Mutating an antibody Fv against a Ramlibacter spore coat protein U domain

The target is a spore coat protein U domain-containing protein from Ramlibacter sp.: MELRARNCLQVIAVSLALTGGLAQAAGNSSMAVSAVVVSKSNCKFSSGTMALNFGNVDPASTVDATASTSTGFTCNGSAPMATFFISAGDGLYSTGPGARRMQHATVVTEFMAYSLSLSPSSATVPKGSAQTLTVTGTIQPFQFQNVRAGTYQDTVVITLTP

The starting Fv, numbered sequentially along each chain: VH: QVQLLQSGAELVRPGASVTLSCKASGYVFTYHVLHWVKQTPVRGLDWIGAFAPVSGRSASNQKVKGRAILTADKSSSTAYMELRSLTSEDSAVYYCTRDQDGIKLPVWGTGTTVTVSS VL: DVLMTQTPLSLPVSLGGQASISCRSSQSLRLSKGGYLLEWYLQKPGQSPKLLIYKGSNRFSGVPDRFSGSGSGTDFTLKISRVETEDLGVYYCFQSQYEPFTFGGGTKLEIK

A model of the two together, with the target as the first chain:
Amino acid sequence: MELRARNCLQVIAVSLALTGGLAQAAGNSSMAVSAVVVSKSNCKFSSGTMALNFGNVDPASTVDATASTSTGFTCNGSAPMATFFISAGDGLYSTGPGARRMQHATVVTEFMAYSLSLSPSSATVPKGSAQTLTVTGTIQPFQFQNVRAGTYQDTVVITLTP
Amino acid sequence: QVQLLQSGAELVRPGASVTLSCKASGYVFTYHVLHWVKQTPVRGLDWIGAFAPVSGRSASNQKVKGRAILTADKSSSTAYMELRSLTSEDSAVYYCTRDQDGIKLPVWGTGTTVTVSS
Amino acid sequence: DVLMTQTPLSLPVSLGGQASISCRSSQSLRLSKGGYLLEWYLQKPGQSPKLLIYKGSNRFSGVPDRFSGSGSGTDFTLKISRVETEDLGVYYCFQSQYEPFTFGGGTKLEIK
């Protein structure tokens, strides 16, 4: 008769223990950048989007917060070799060329600056050969320390041009 | 230099609406968040809300929820606050003020006096 | 709402003397690395408020070093050494940790 009540209490007790562990991370910030990838002419990315997720960043940390993500692309054409260029836009909340920042998801007054690097940004390769773009994001300690906790987001356009 | 030029004094009747403007200059309008702050002799300074021109997002004090509408025109670098259903309690000086690089409210406008009388 | 309680409401001081203004918040304003989201402003008669101290203890550009902010958690202090006539006016503390953002009620610094 009371087995159902005991099972509910066991589930509740497990949830409370997990909640206690999550409370210790309350000072951290979660940061993510999504990317819309644009292919032009003879070059194509294998996916239309990428996600760069820094995860939880401890604002007391003294080391860079980094994240990277990769996607495939190919460039074709009539020549045996293909040249490509890859660029990243400044995002939605930029304060100037190359001055990228994320906005807090719920607190409209809060931003966090970050940087991106692309590897490769250009090259000449055999046509049709499989290529990989790696996007690396970096947030330095002075950019994430002593700021409002919470989720920060941005969207960047990455363009692949022949 | 950075300036926040506020509209002139307003004399309005109870129940009416007023729109205050704050023209920003000396910086790129979308780079920084604008706030509105009310001042009366009795209550001192009261935060009304904030508007982020870059995203069009706003937040406001619950005390004025539904009555205070925060907007901006990016092409003219001008922020607006419409305050509806005015009462004598809305008689105050209203400031626009701006964040800077994570520092709260270092730049203030000159204020607009609103007087609500019948 | 976070209540910001300033004391005293009026603070008479001699020129060249020292002043200490207290601000207490109803909730902690602490950030993870020991900073806190608390600002101090001075409003002189007929003027807009001016920022003095941000994030609890950082002097804003152009603010003399006779101004200092300190505190922890819920108790904050603005100290002014060697008070000058240009320091007279009303001082406000401000928190931006929790919406709605809130100011203290003000402390009027005046000459004895």
């Amino acid at each position: 008769m009371e087995l159902r009540a005991r099972n509910c209490l066991q589930v509740i007790a497990v949830s409370l223990a997990l909640t206690g562990g999550l409370a210790q991370a309350a000072g951290n910030s979660s940061m993510a950048v999504s990317a819309v990838v644009v292919s032009k002419s003879n070059c194509k990315f294998s996916s239309g989007t990428m996600a760069l997720n820094f995860g939880n960043v401890d604002p007391a940390s003294t080391v860079d917060a980094t994240a990277s993500t990769s996607t495939g692309f190919t460039c074709n054409g009539s020549a045996p070799m293909a040249t490509f260029f890859i660029s990243a836009g400044d995002g939605l909340y930029s304060t100037g060329p190359g001055a990228r920042r994320m906005q807090h998801a719920t607190v409209v007054t809060e931003f966090m600056a970050y940087s991106l690097s692309l590897s490769p940004s250009s090259a000449t390769v055999p046509k049709g050969s499989a290529q990989t773009l790696t996007v690396t994001g970096t947030i330095q300690p002075f950019q994430f320390q002593n700021v409002r906790a919470g989720t920060y987001q941005d969207t960047v356009v990455i363009t692949l041009t022949p | 230099q950075v300036q926040l030029l506020q509209s002139g004094a307003e004399l309005v009747r109870p129940g009416a609406s007023v729109t205050l403007s704050c023209k920003a200059s000396g910086y790129v309008f979308t780079y920084h968040v604008l706030h509105w702050v009310k001042q009366t002799p009795v209550r001192g300074l009261d935060w009304i809300g904030a508007f982020a021109p870059v995203s069009g997002r706003s937040a406001s004090n619950q005390k004025v929820k539904g009555r205070a509408i925060l907007t901006a025109d990016k092409s003219s670098s001008t922020a607006y606050m419409e305050l509806r259903s005015l009462t004598s309690e809305d008689s105050a000086v209203y400031y626009c003020t701006r964040d800077q690089d994570g520092i709260k409210l270092p730049v203030w406008g000159t204020g607009t006096t609103v007087t609500v009388s019948s | 709402d976070v209540l910001m309680t300033q004391t005293p409401l009026s603070l008479p001081v001699s020129l060249g003397g020292q002043a200490s203004i207290s601000c207490r918040s109803s909730q902690s304003l602490r950030l993870s690395k020991g900073g806190y989201l608390l600002e101090w402003y001075l409003q002189k008669p007929g003027q807009s408020p001016k920022l003095l101290i941000y994030k609890g203890s950082n002097r804003f550009s152009g603010v003399p070093d006779r101004f200092s902010g300190s505190g922890s958690g819920t108790d904050f202090t603005l100290k002014i050494s060697r008070v000058e006539t240009e320091d007279l006016g009303v001082y406000y503390c401000f928190q931006s940790q929790y919406e709605p953002f809130t100011f203290g009620g003000g402390t009027k610094l005046e000459i004895k």

Every structure and binding outcome here is computed rather than measured.

Assume VH Y31N and A52S are introduced into this first template. In CDR-H1, Y31 packs on target S94 and T95 and hydrogen-bonds to T95, G96 and R101; in CDR-H2, A52 grazes target Q103 and V108. Is binding predicted to drop?

Result: No, it is predicted to rise sharply, and this variant becomes the template. N31 keeps the T95 and R101 contacts but leaves S94 and G96, while S52 additionally brushes target F111. These contacts do not explain the gain, and neither mutation can take sole credit.

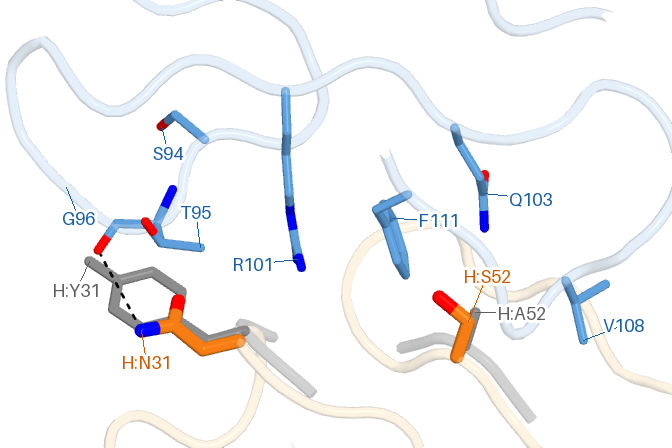
VH Y31N and A52S near target T95, R101, Q103 and F111, with old side chains gray, new ones orange and target residues blue. Throughout, dashed lines are the polar contacts of just the one model drawn; some don't hold up in repeat predictions, and the text doesn't count them.

Are VH N31Y, VH A50Y and VL E99D together favourable or unfavourable? N31 holds target T95 and R101, A50 skims V108 and T109, and E99, in CDR-L3, skims V107.

Result: Strongly unfavourable, by prediction. Y31 packs on target S94 through G96 without the T95 hydrogen bond, Y50 packs on V108 and T109, and D99 finds no steady partner. VH S55 and R57 lose their hydrogen bonds to target Q103, suggesting that the added bulk displaces CDR-H2.

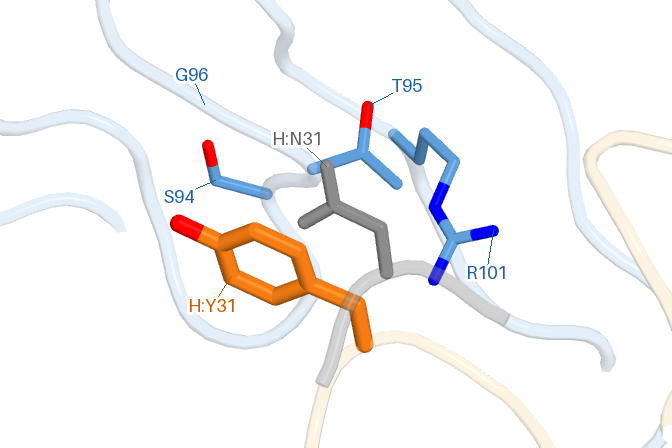
VH N31Y beside target S94, T95, G96 and R101.

A quick check on VL S32I, replacing a CDR-L1 serine that rests on target P59: gain, loss or wash?

Result: A predicted loss. I32 makes no lasting contact, so a small polar side chain probably fits here better than a branched hydrophobic one.

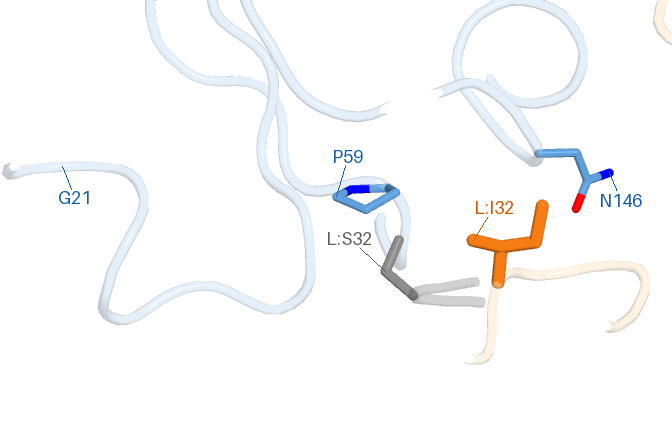
VL S32I with target G21, P59 and N146.

What would you expect VH R57Q with S58I to do to binding? In CDR-H2, R57 hydrogen-bonds to target Q103 and the backbone of H104 and A105, and packs on Q103 and V108. S58 only grazes V108.

Result: Probably weaken it greatly, with no reliable complex predicted. Glutamine likely lacks the reach and multiple hydrogen-bond donors of arginine, though I58 may share the blame.

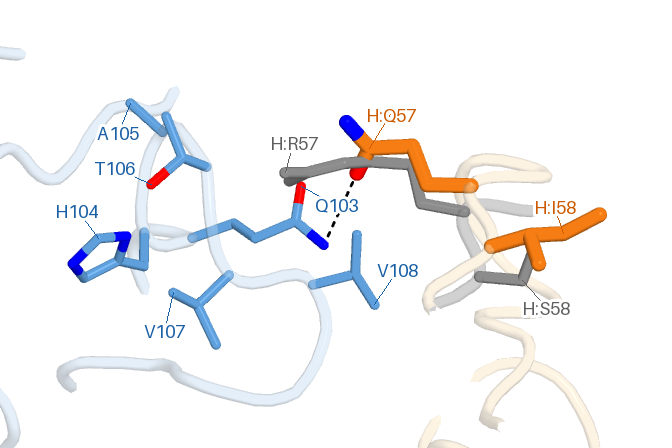
VH R57Q and S58I along target Q103 through V108.

Suppose VH S55N and R57L are introduced. S55 packs on target Y93 and hydrogen-bonds to Q103, beside R57 and its bonds to Q103, H104 and A105. Is binding predicted to drop?

Result: Yes, it is predicted to drop steeply, and the placement of the Fv becomes uncertain. Leucine's side chain cannot hydrogen-bond, and asparagine may crowd the serine's site; their effects cannot be separated.

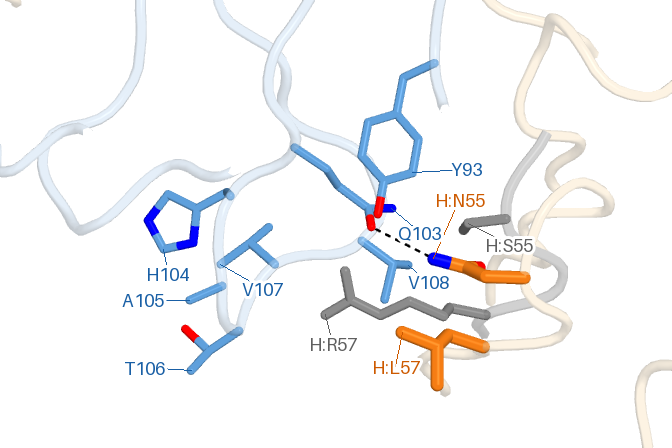
VH S55N and R57L with target Y93 and Q103 through V108.

Is VH V54I with VL E99D and F101Y favourable or unfavourable? In CDR-H2, V54 packs on target Y93 and F111. In CDR-L3, E99 brushes V107 and F101 packs on T109.

Result: Predicted to be favourable, giving a new template. I54 keeps both aromatic partners, D99 forms a salt bridge with target R148, and Y101 adds hydrogen bonds to T109 and R148. D99 lacked that bridge alongside F101 earlier, so the new hydroxyl may help position the arginine, although no mutation is isolated.

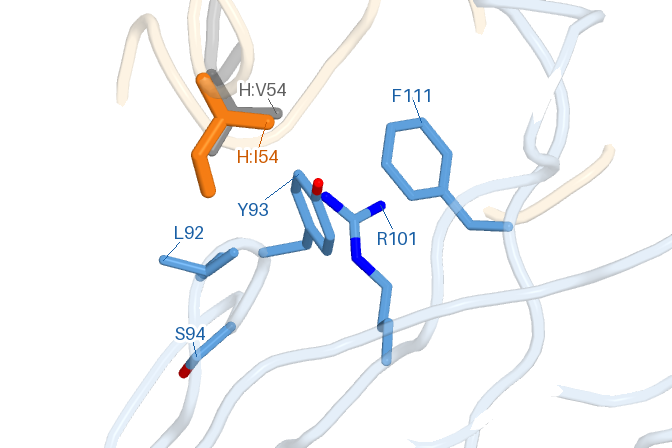
VH V54I among target L92, Y93, S94, R101 and F111.

Gain, loss or wash for VH N31D, VH H35Y and VL Y101R? N31 holds target T95 and R101, H35 in CDR-H1 packs on T109, and Y101 hydrogen-bonds to T109 and R148.

Result: A large predicted loss, with no dependable pose. Repulsion between the new arginine and target R148, or crowding at T109, could be responsible, and D31 may contribute.

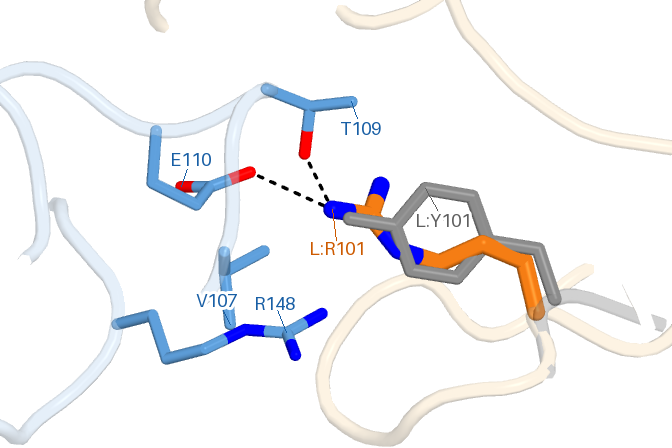
VL Y101R with target V107, T109, E110 and R148.

What might VH I54V, Q100E and K104Y do to binding, if anything? I54 lies on target Y93 and F111. In CDR-H3, Q100 has no stable contact and K104 forms a salt bridge with target E110.

Result: Probably weaken it a great deal. V54 retains its partners, but neither VH E100 nor Y104 engages the target. The modelled bridge from VL D99 to target R148 disappears too. Losing the lysine's charge pairing is a plausible cause, since valine served at 54 in earlier templates.

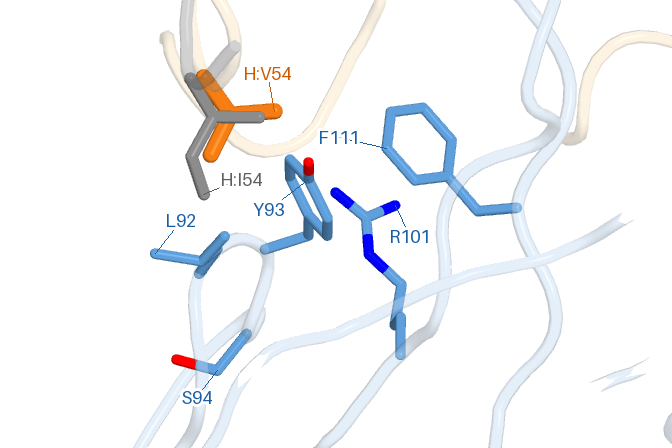
VH I54V with target L92, Y93, S94, R101 and F111.

Assume VH R57M is made alone, replacing the arginine that bonds to target Q103, H104 and A105 and lies against V108. Is binding predicted to drop?

Result: Yes, it is predicted to fall. M57 keeps only the V108 packing, and VH S55 slips off target Y93. This single change suggests that a long side chain is not enough without the arginine's polar tip.

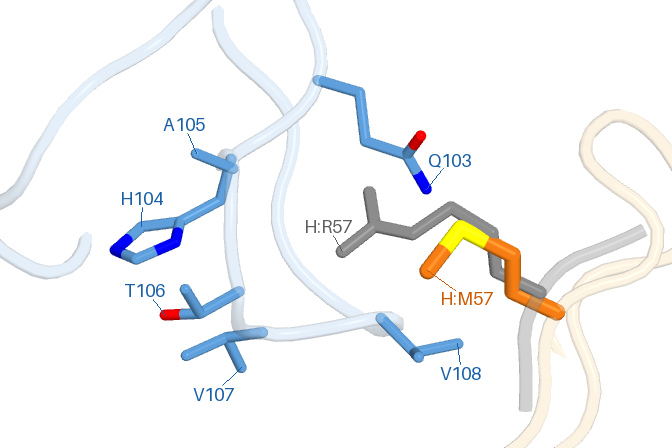
VH R57M along target Q103 through V108.

Is VL G35I favourable or unfavourable? This CDR-L1 glycine makes only glancing contact with target N146.

Result: Favourable in the prediction, and it joins the template. I35 merely brushes target Q145 and N146, but its neighbours shift: VL L31 gains packing on V147 and R148, and VL S32 hydrogen-bonds to the Q145 backbone, while VL K33 leaves target A60. Replacing a flexible glycine may settle the loop into a better shape.

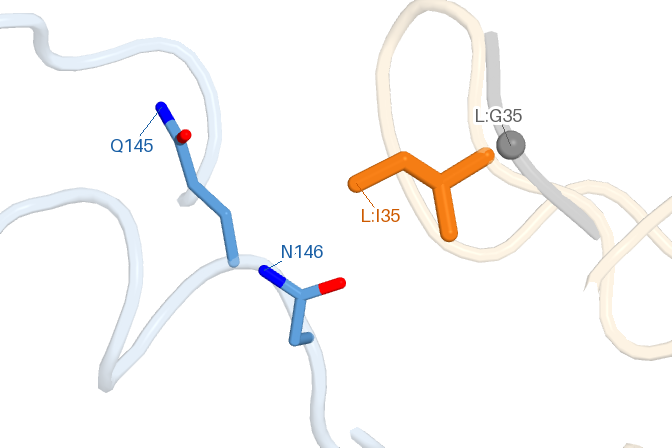
VL G35I beside target Q145 and N146.

How about VH S52N with K104W: gain, loss or wash? S52 lightly touches target Q103, V108 and F111, and K104 pairs with E110.

Result: A heavy predicted loss, with no trustworthy binding arrangement. Tryptophan cannot form the salt bridge, and asparagine may be too large for position 52.

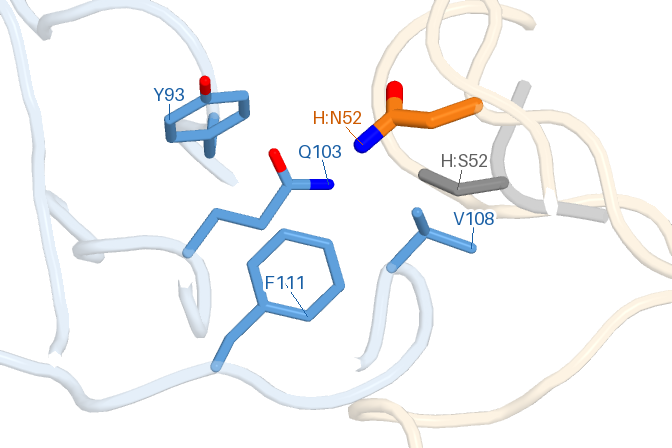
VH S52N amid target Y93, Q103, V108 and F111.

What would you expect from VL D99L, which replaces the aspartate paired with target R148?

Result: Probably much weaker binding. L99 packs on target V107 instead. VL L37 and Y101 also lose contacts with R148, and VL K55 loses a hydrogen bond to N146. The aspartate appears to anchor a network that hydrophobic packing cannot replace.

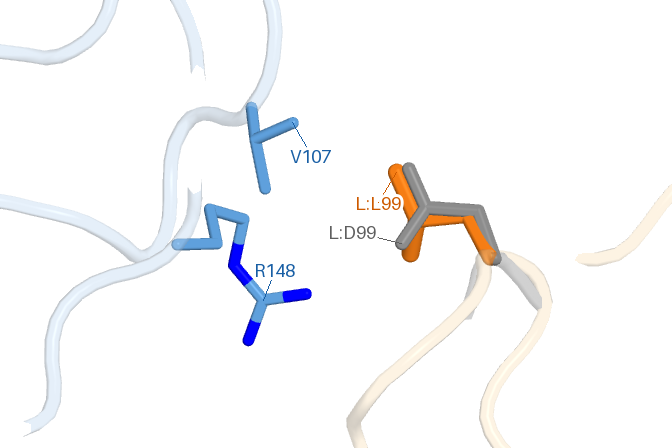
VL D99L with target V107 and R148.

Suppose VH A50S, I54T and K104I come together. A50 skims target V108 and T109, I54 packs on Y93 and F111, and K104 bridges to E110. Is binding predicted to drop?

Result: Yes, a sharp drop is predicted, and no pose is convincing. The lysine's charge is again missing, and threonine brings a hydroxyl to an aromatic patch; any of the three could matter.

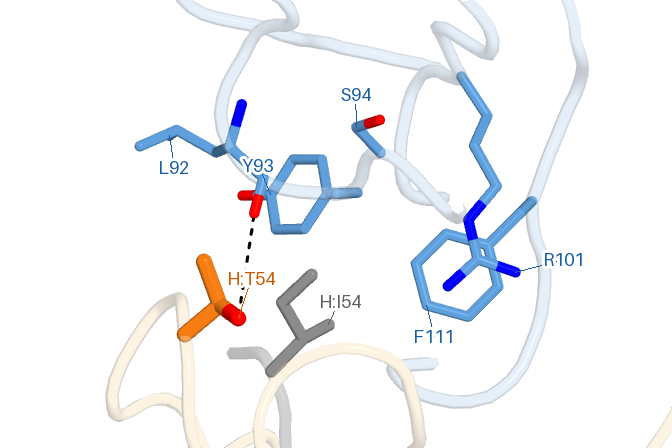
VH I54T with target L92, Y93, S94, R101 and F111.

Are VH S58A, VL Q97M and VL D99Q favourable or unfavourable? S58 grazes target V108. In CDR-L3, Q97 hydrogen-bonds through its backbone to target R148, which also pairs with D99.

Result: Predicted to be very unfavourable. A58 and M97 preserve the old contacts, but Q99 only brushes target V107 and T109. VL L37 and K55 lose the same contacts as with leucine, pointing to the missing negative charge.

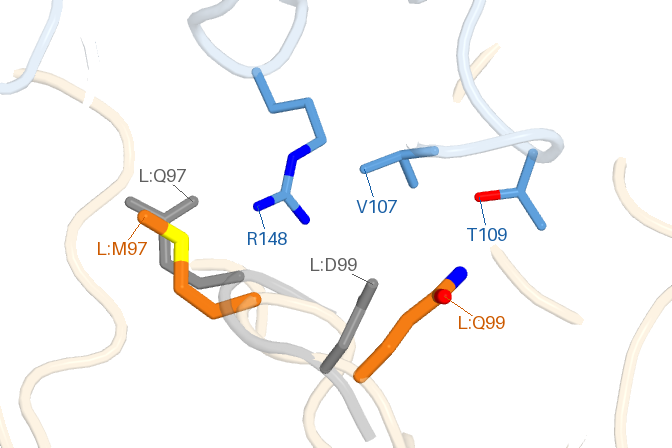
VL Q97M and D99Q with target V107, T109 and R148.

The best design carries VH Y31N, A52S and V54I with VL G35I, E99D and F101Y. It is confidently modelled and predicted to bind far better than the start: VH: QVQLLQSGAELVRPGASVTLSCKASGYVFTNHVLHWVKQTPVRGLDWIGAFSPISGRSASNQKVKGRAILTADKSSSTAYMELRSLTSEDSAVYYCTRDQDGIKLPVWGTGTTVTVSS VL: DVLMTQTPLSLPVSLGGQASISCRSSQSLRLSKGIYLLEWYLQKPGQSPKLLIYKGSNRFSGVPDRFSGSGSGTDFTLKISRVETEDLGVYYCFQSQYDPYTFGGGTKLEIK

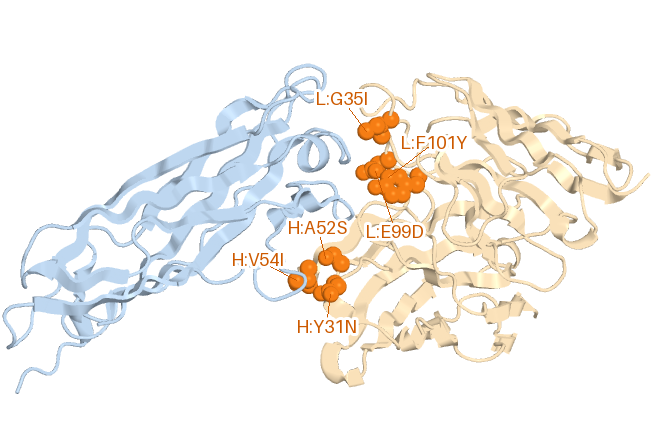
The final complex, with the target pale blue, the Fv pale orange and changed side chains as orange spheres.

For this target, the predictions favour arginine at VH 57 and serine at VH 55 to hydrogen-bond around target Q103, and lysine at VH 104 opposite E110, though that lysine is never changed alone. They favour aspartate at VL 99 with tyrosine at VL 101 around target R148 and T109. The best design also has asparagine at VH 31 against target T95, a branched hydrophobe at VH 54 on Y93 and F111, and serine at VL 32 with isoleucine at VL 35 near Q145 and N146. The predictions argue against neutral replacements at VH 57, VH 104 or VL 99, against isoleucine at VL 32 and, more tentatively, against bulk at VH 50 or 52 and positive charge at VL 101.